# Changing a minibinder against a peptidylprolyl isomerase, one residue at a time

The surface covered by the binder was a patchwork of strands, loops and helical turns, with aromatic and aliphatic side chains lying among arginines, glutamines and an aspartate. It belonged to a peptidylprolyl isomerase from Chlamydomonadales.

Target sequence, possibly a single domain: MALLQTRSVVARCSTAARRAAPARLLSVRTYAADGLTTSKSGLQWKDVEEGTGPAPAKGSTIRCHYNGRLTNGTVFDSSYQRGRPLSFQIGVGQVIKGWDMGILGAEDIPPMKEGGKRLLVIPPELGYGARGAGGVIPPNATLEFDVELLGRK

Starting minibinder, 88 residues: MSEKIRRLEKKHFKILKEKAKEFGIEVLEAYLYLFDENSLVLIAIVEFEGAEMPLYNVLNKKEQEEEVFKKKARKIFKEAKEERLAKR

The predicted pose of the binder on its target:
């Protein structure tokens, strides 16, 4: 899967996503993606593919596919593997705060558009915090998500 | 569905749904996910107050036995409800 194009102006160039990924010839940093933007809240984001549809409105019900990973690269969940996207209201606290901010947008984070794909790197205070989740997400975990915004429900 | 993930068996799924209802939670789907070499994770996709959300819980071998699983399920949904109330 081609994860990221480093050219900001071509984030809207949809055809690049179907081409073969560039060769990875450099030292591999498998736990952090190049080209991340860090917001004031510490949420990092990077558009992998800019959507062509509308941005979601706060409070609307949207559908997303995702991969969730720990910083060691371990996938803890994938809606793609389950074969069903997640449906939820955006911007009202039904999901972790990093998703609300990373999908709906914030002062320094543009909203996703329908059809878009975004990498989110979510610090623990915007994720599951010191408590973690179910023994799967450890305390104070930074989470990485590949998020695909499919549209409204 | 990959070989790392499979649907929860019918018997356990029924138990999960029954225990979730005690807390006002609807279980839509449930899966066992081979998280790493030694960890099995129960992923429950639930609907709670109009939101679909995943719940993740490590499930060891003892916890797959029926009576232990019932206790585990009750704990999972008690904690999920308590966290939801804390957000209000």
């Amino acid at each position: 899967m081609a994860l990221l194009q480093t050219r900001s102006v071509v984030a809207r160039c949809s055809t690049a996503a179907r081409r073969a990924a560039p060769a990875r010839l450099l030292s591999v940093r498998t736990y952090a993606a190049d080209g991340l933007t860090t917001s004031k809240s510490g949420l990092q984001w990077k558009d992998v593919e800019e959507g062509t549809g509308p941005a979601p409105a706060k409070g609307s019900t949207i559908r997303c596919h995702y991969n969730g990973r720990l910083t060691n690269g371990t996938v803890f969940d994938s809606s793609y593997q389950r074969g069903r996207p997640l449906s939820f209201q955006i911007g009202v606290g039904q999901v972790i705060k990093g998703w609300d901010m990373g999908i709906l947008g914030a002062e320094d984070i543009p909203p996703m558009k329908e059809g878009g794909k975004r990498l989110l790197v979510i610090p623990p205070e915007l994720g599951y915090g010191a408590r973690g989740a179910g023994g799967v997400i450890p305390p104070n975990a930074t989470l990485e998500f590949d998020v695909e915004l499919l549209g409204r429900k | 569905m990959s070989e790392k993930i499979r649907r929860l068996e019918k018997k356990h799924f029924k138990i999960l749904k029954e225990k979730a209802k005690e807390f006002g939670i609807e279980v839509l789907e449930a899966y066992l996910y081979l998280f790493d070499e030694n960890s099995l994770v129960l992923i429950a996709i639930v609907e709670f107050e109009g939101a679909e959300m995943p719940l993740y819980n490590v499930l060891n071998k003892k916890e797959q036995e029926e009576e232990v699983f019932k206790k585990k399920a009750r704990k999972i949904f008690k904690e999920a409800k308590e966290e939801r109330l804390a957000k209000r």

Every structure, gain, loss and tie described here was a computational estimate, and none was measured.

At the start, the binder's three strands made most of the interface. On the third, Tyr56 lay against target Phe76, Val136 and Ile137 and hydrogen-bonded to Asp77, while binder Val58 paired its backbone with target Gly134. Binder Glu29 and Glu52 formed salt bridges with target Arg84, and binder Glu83 with target Arg131. Each candidate was made from, and compared with, the best design so far, called the template.

## E3L

For the E3L candidate, predicted binding improved greatly. Glu3, in the binder's N-terminal loop, had made no lasting contact. Leu3 settled against target Val75 and Asp77, and its backbone hydrogen-bonded to Gln81. The binder shifted, moving its Tyr33 hydrogen bond from the backbone of target Val75 to that of Phe76 and drawing its Phe35 away from target Thr74 and Phe76.

Leucine probably suited this spot because it could cover the valine without bringing a negative charge near the aspartate. This candidate became the template.

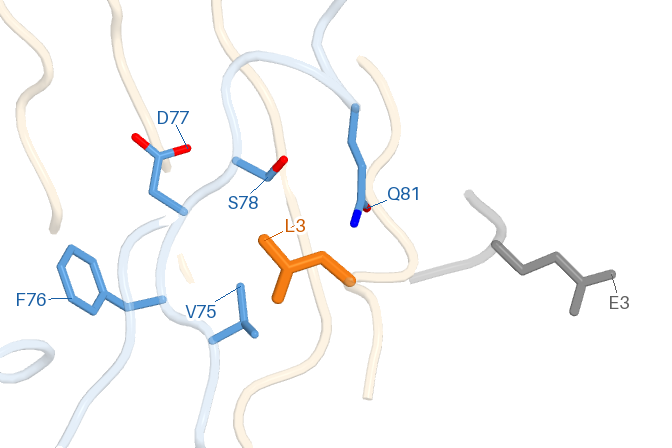
E3L near target Val75, Asp77 and Gln81, with the old binder laid onto the new pose, the old side chain gray, the new one orange and target residues blue. Throughout, dashed lines are the polar contacts of just the one model drawn; the text counts only contacts that most of the models share.

## A51E

The computed outcome for A51E, compared with the template, was a large loss. Ala51, on the binder's third strand, had rested against target Gln94. With glutamate there, the binder could not be placed reliably, so its new contacts were unknown. A long, charged side chain may have been hard to accommodate so close to the target. Alanine stayed.

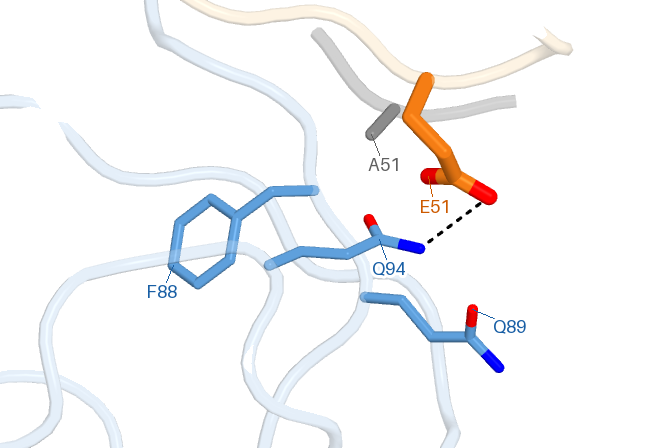
A51E beside target Phe88, Gln89 and Gln94.

## E52R

Predicted affinity for E52R was compromised. Glu52, also on the third strand, had combined its salt bridge to target Arg84 with packing against Ser87 and a hydrogen bond to that serine's backbone. Arg52 only grazed Ser87 and nearby target residues.

Reversing the charge likely turned attraction to target Arg84 into repulsion. The shifted pose added contacts, including a hydrogen bond from the binder's Gly50 backbone to target Gln94, but these did not compensate, and the change was dropped.

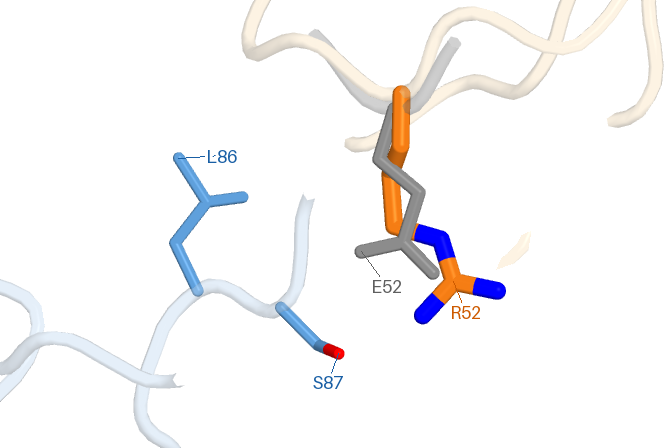
E52R near target Leu86 and Ser87, with the old binder laid onto the new pose.

## I43T

With I43T, modelled binding deteriorated sharply. In the template, Ile43 on the binder's second strand pressed against target Asp77, which the shorter threonine scarcely reached. A polar group might seem a natural neighbor for aspartate, but the isoleucine's nonpolar bulk apparently mattered more. The template kept Ile43.

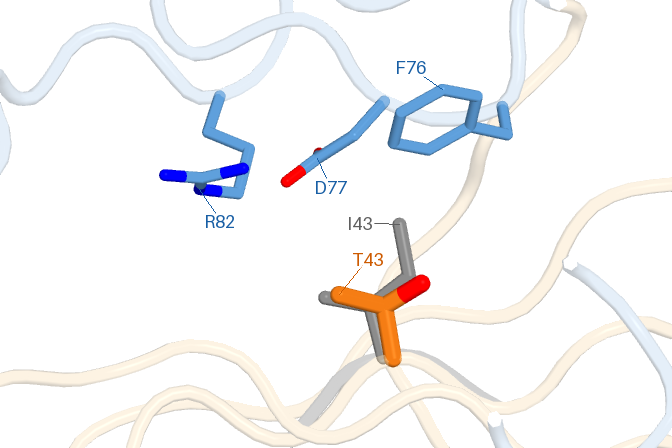
I43T with target Phe76, Asp77 and Arg82.

## E52M

Set against the template, E52M came out as a predicted loss. Binder Met52 lay against target Leu86 and Ser87 in a shifted pose, but lacked glutamate's salt bridge to target Arg84 and its hydrogen bond to the Ser87 backbone. Together with E52R, this suggested that the carboxylate itself was valuable and that packing could not replace it. Glutamate was retained.

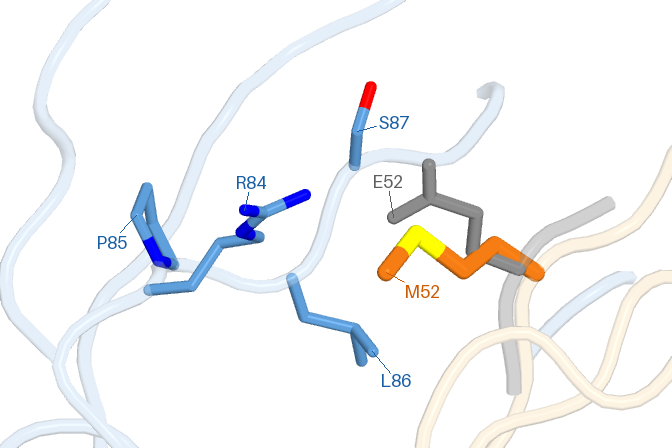
E52M alongside target Arg84, Pro85, Leu86 and Ser87.

## G50H

Expected affinity for G50H was essentially unaltered. Glycine and histidine alike only brushed target Gln94 from this binder loop, so the added ring seemed to find little to engage. Binder Tyr56 picked up a contact with target Ile137, without evident benefit. The change was not carried forward.

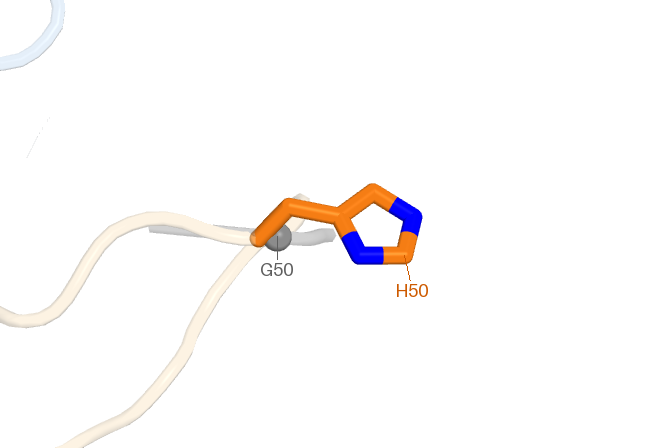
G50H, with no target residue close enough to be drawn.

## I43R

The I43R candidate was predicted to bind far less well. Where binder Ile43 had sat against target Asp77, arginine might have offered a salt bridge, yet no dependable pose emerged. Its length, or repulsion from nearby target Arg82, could have spoiled a snug nonpolar fit. An opposite charge nearby does not guarantee a useful pair, and the template stood.

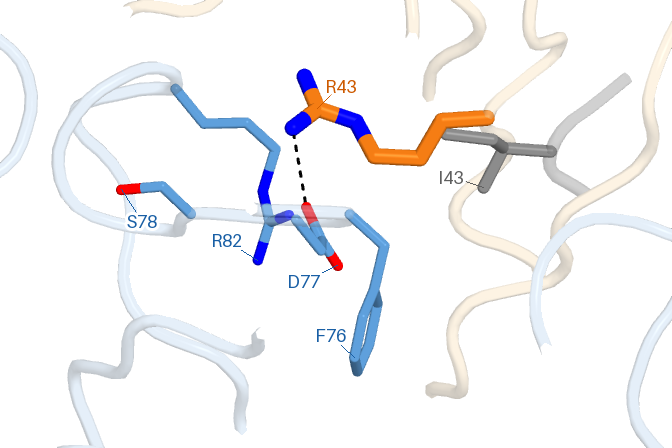
I43R among target Phe76, Asp77, Ser78 and Arg82.

## L28M

The modelled outcome for L28M was a wash. Both side chains, on the binder's first strand, made only glancing contact with target Arg84. Exchanging similarly sized hydrophobic residues at the rim presumably altered little that the target could sense. Leucine remained.

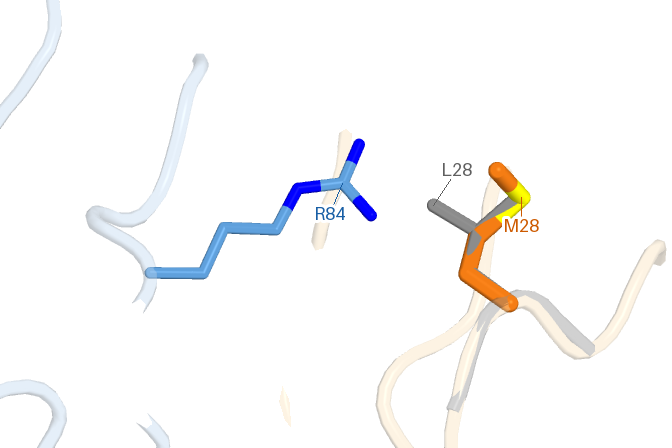
L28M next to target Arg84.

## P54E

Computed affinity for P54E was severely compromised. Pro54, on the binder's third strand, had nestled against target Leu86, whereas the glutamate candidate had no trustworthy placement. Burying a carboxylate against leucine would cost it its surrounding water and offer no partner in return, a plausible cause of the decline. Losing proline's backbone restraint may also have contributed. The change was discarded.

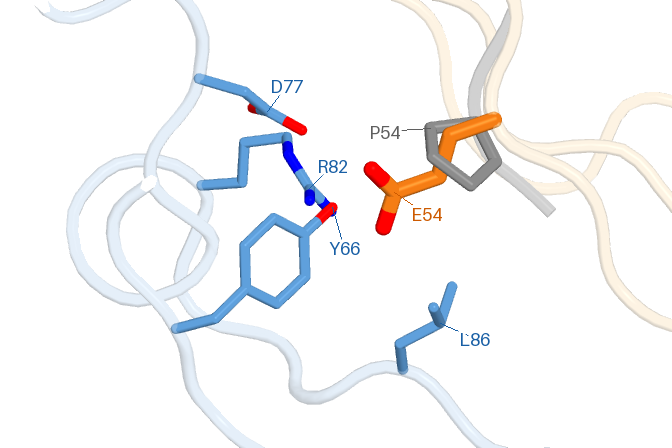
The P54E candidate laid onto the earlier design's pose, with target Tyr66, Asp77, Arg82 and Leu86.

## L3S

For L3S, predicted binding fell steeply. Binder Ser3 kept neither leucine's packing against target Val75 and Asp77 nor its backbone hydrogen bond to Gln81. The pose shifted, and binder Tyr33 returned to its original partner, the backbone of target Val75. Serine was probably too small and polar to hold the loop down, so Leu3 stayed.

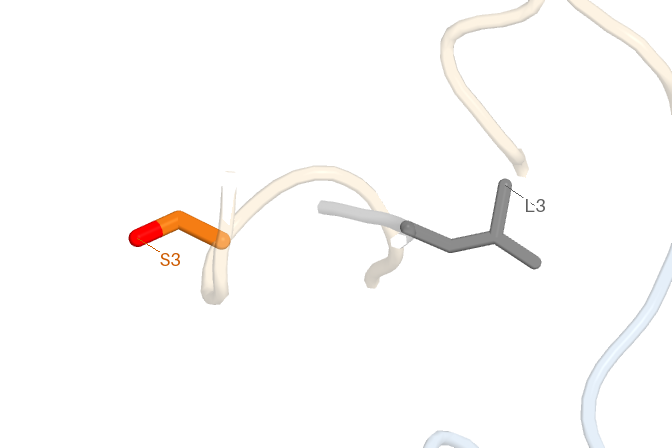
L3S, with the old binder laid onto the new pose and no target residue near enough to draw.

## L3N

Relative to the template, L3N was a heavy computed loss. Asparagine also gave up the binder loop's contacts at this position with target Val75, Asp77 and Gln81, and binder Tyr33 again switched back to target Val75. Because asparagine is close to leucine in size, the results with glutamate, serine and asparagine together pointed to hydrophobic character as the likely requirement. Leucine was kept.

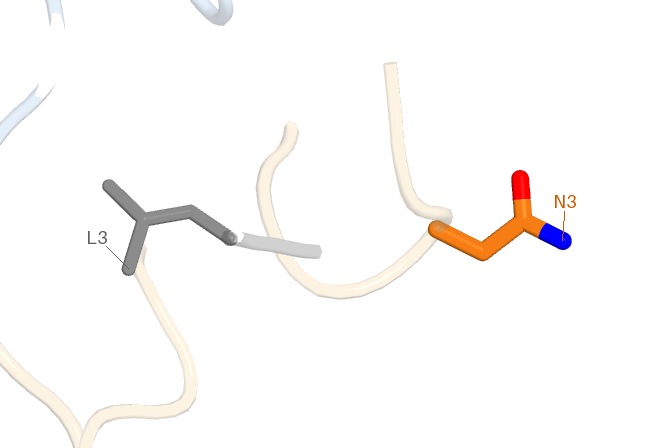
L3N, with the old binder superimposed on the new pose and no target residue within drawing range.

## I5S

Modelled affinity for I5S was much reduced. Ile5, in the same binder loop, had leaned on target Gln81 and Arg82; serine merely skimmed Gln81, and the pose moved. Glutamine and arginine have polar tips but carbon-rich stems, which isoleucine was probably better able to cover. The template was unchanged.

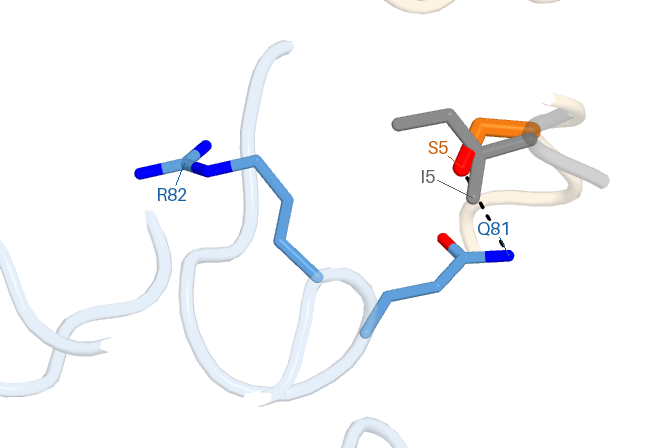
I5S facing target Gln81 and Arg82.

## A51G

For the A51G candidate, binding was predicted to improve. Alanine's packing against target Gln94 gave way to only faint contact between Gly51 and target Ser87 and Gln94, but other binder residues gained. The Glu49 backbone hydrogen-bonded to target Gln94, Glu52 reached target Leu86, and the binder's own Arg84, on its second helix, hydrogen-bonded to the backbone of target Gly93.

Removing the methyl group may have given this stretch room or flexibility to settle, a reading consistent with the poor result for glutamate here. The template now carried E3L+A51G.

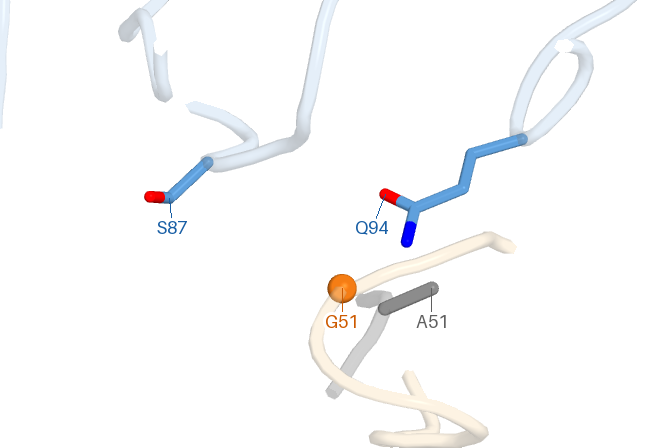
A51G near target Ser87 and Gln94.

## I43A

Against the new template, I43A gave a large predicted loss. Binder Ile43 had contacted target Asp77, while alanine made no sustained contact with the target. Since alanine added neither charge nor polarity, the missing bulk was the likely cause. With threonine and arginine also faring badly, the position appeared to need both a suitable size and a nonpolar surface. Isoleucine stayed.

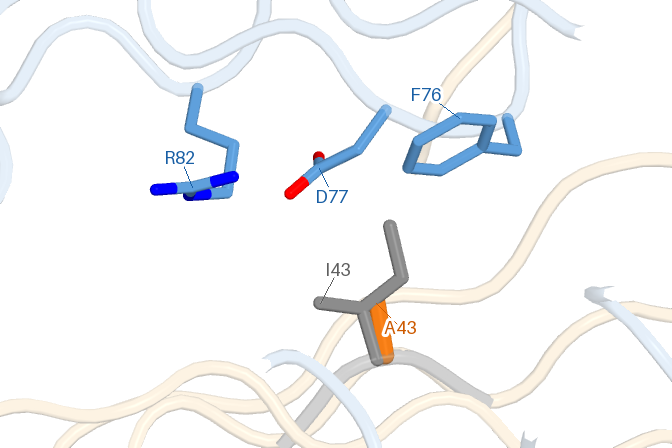
I43A with target Phe76, Asp77 and Arg82.

## F35K

Predicted affinity for F35K was about the same. In the template, Phe35 on the binder's first strand only just reached target Gly135, and lysine did likewise, suggesting a position exposed enough to accept a charge. Elsewhere, binder Leu3 gained packing against target Gln81, and binder Arg84 lost its hydrogen bond to target Gly93. The change was not adopted.

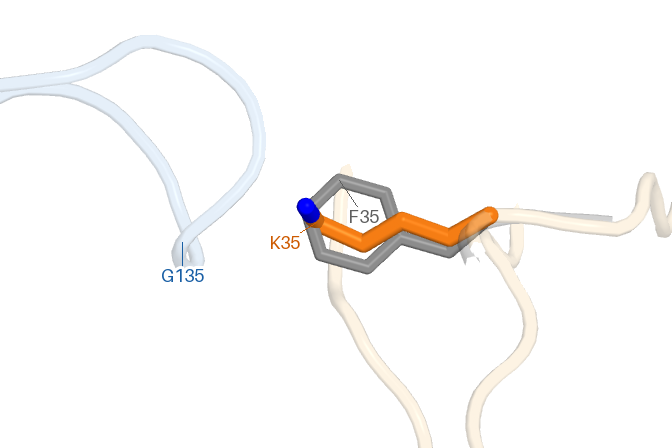
F35K beside target Gly135.

## E3L+A51G

The best design overall carried E3L+A51G. It was predicted to bind far better than the starting design, and its interface was modelled with confidence.

Final sequence: MSLKIRRLEKKHFKILKEKAKEFGIEVLEAYLYLFDENSLVLIAIVEFEGGEMPLYNVLNKKEQEEEVFKKKARKIFKEAKEERLAKR

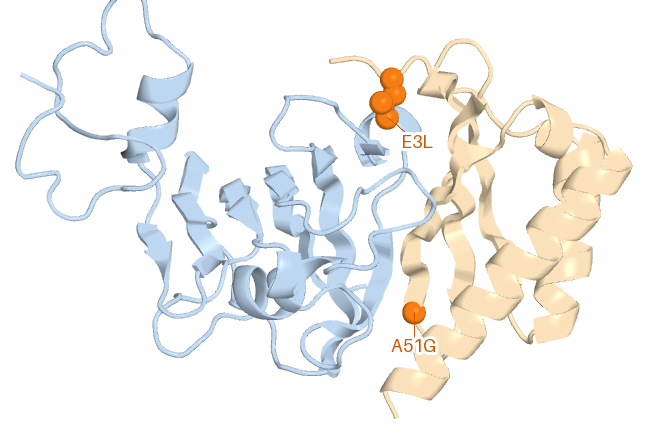
The whole final complex, with the target pale blue, the binder pale orange and the E3L+A51G changes as orange spheres.

## What this target wants from a binder

The predictions favored hydrophobic side chains of fitting size at four binder positions: Leu3 against target Val75 and Asp77, Ile5 against Gln81 and Arg82, Ile43 against Asp77, and Pro54 against Leu86. They also favored glycine at binder position 51, followed by a glutamate that could engage both target Arg84 and the Ser87 backbone.

Other binder residues supported the modelled interface but were never varied. Tyr31, Tyr33 and Tyr56 covered target Arg82, Phe76 and Asp77; binder Val41 and Val58 met target Val136; and binder Glu29 and Glu83 paired with target Arg84 and Arg131.

The predictions argued against polar replacements at binder positions 3, 5 and 43, a small side chain at 43, glutamate at 51 or 54, and removal of the acid at 52. Peripheral positions 28, 35 and 50 each tolerated the one change tried, with no expected gain in binding.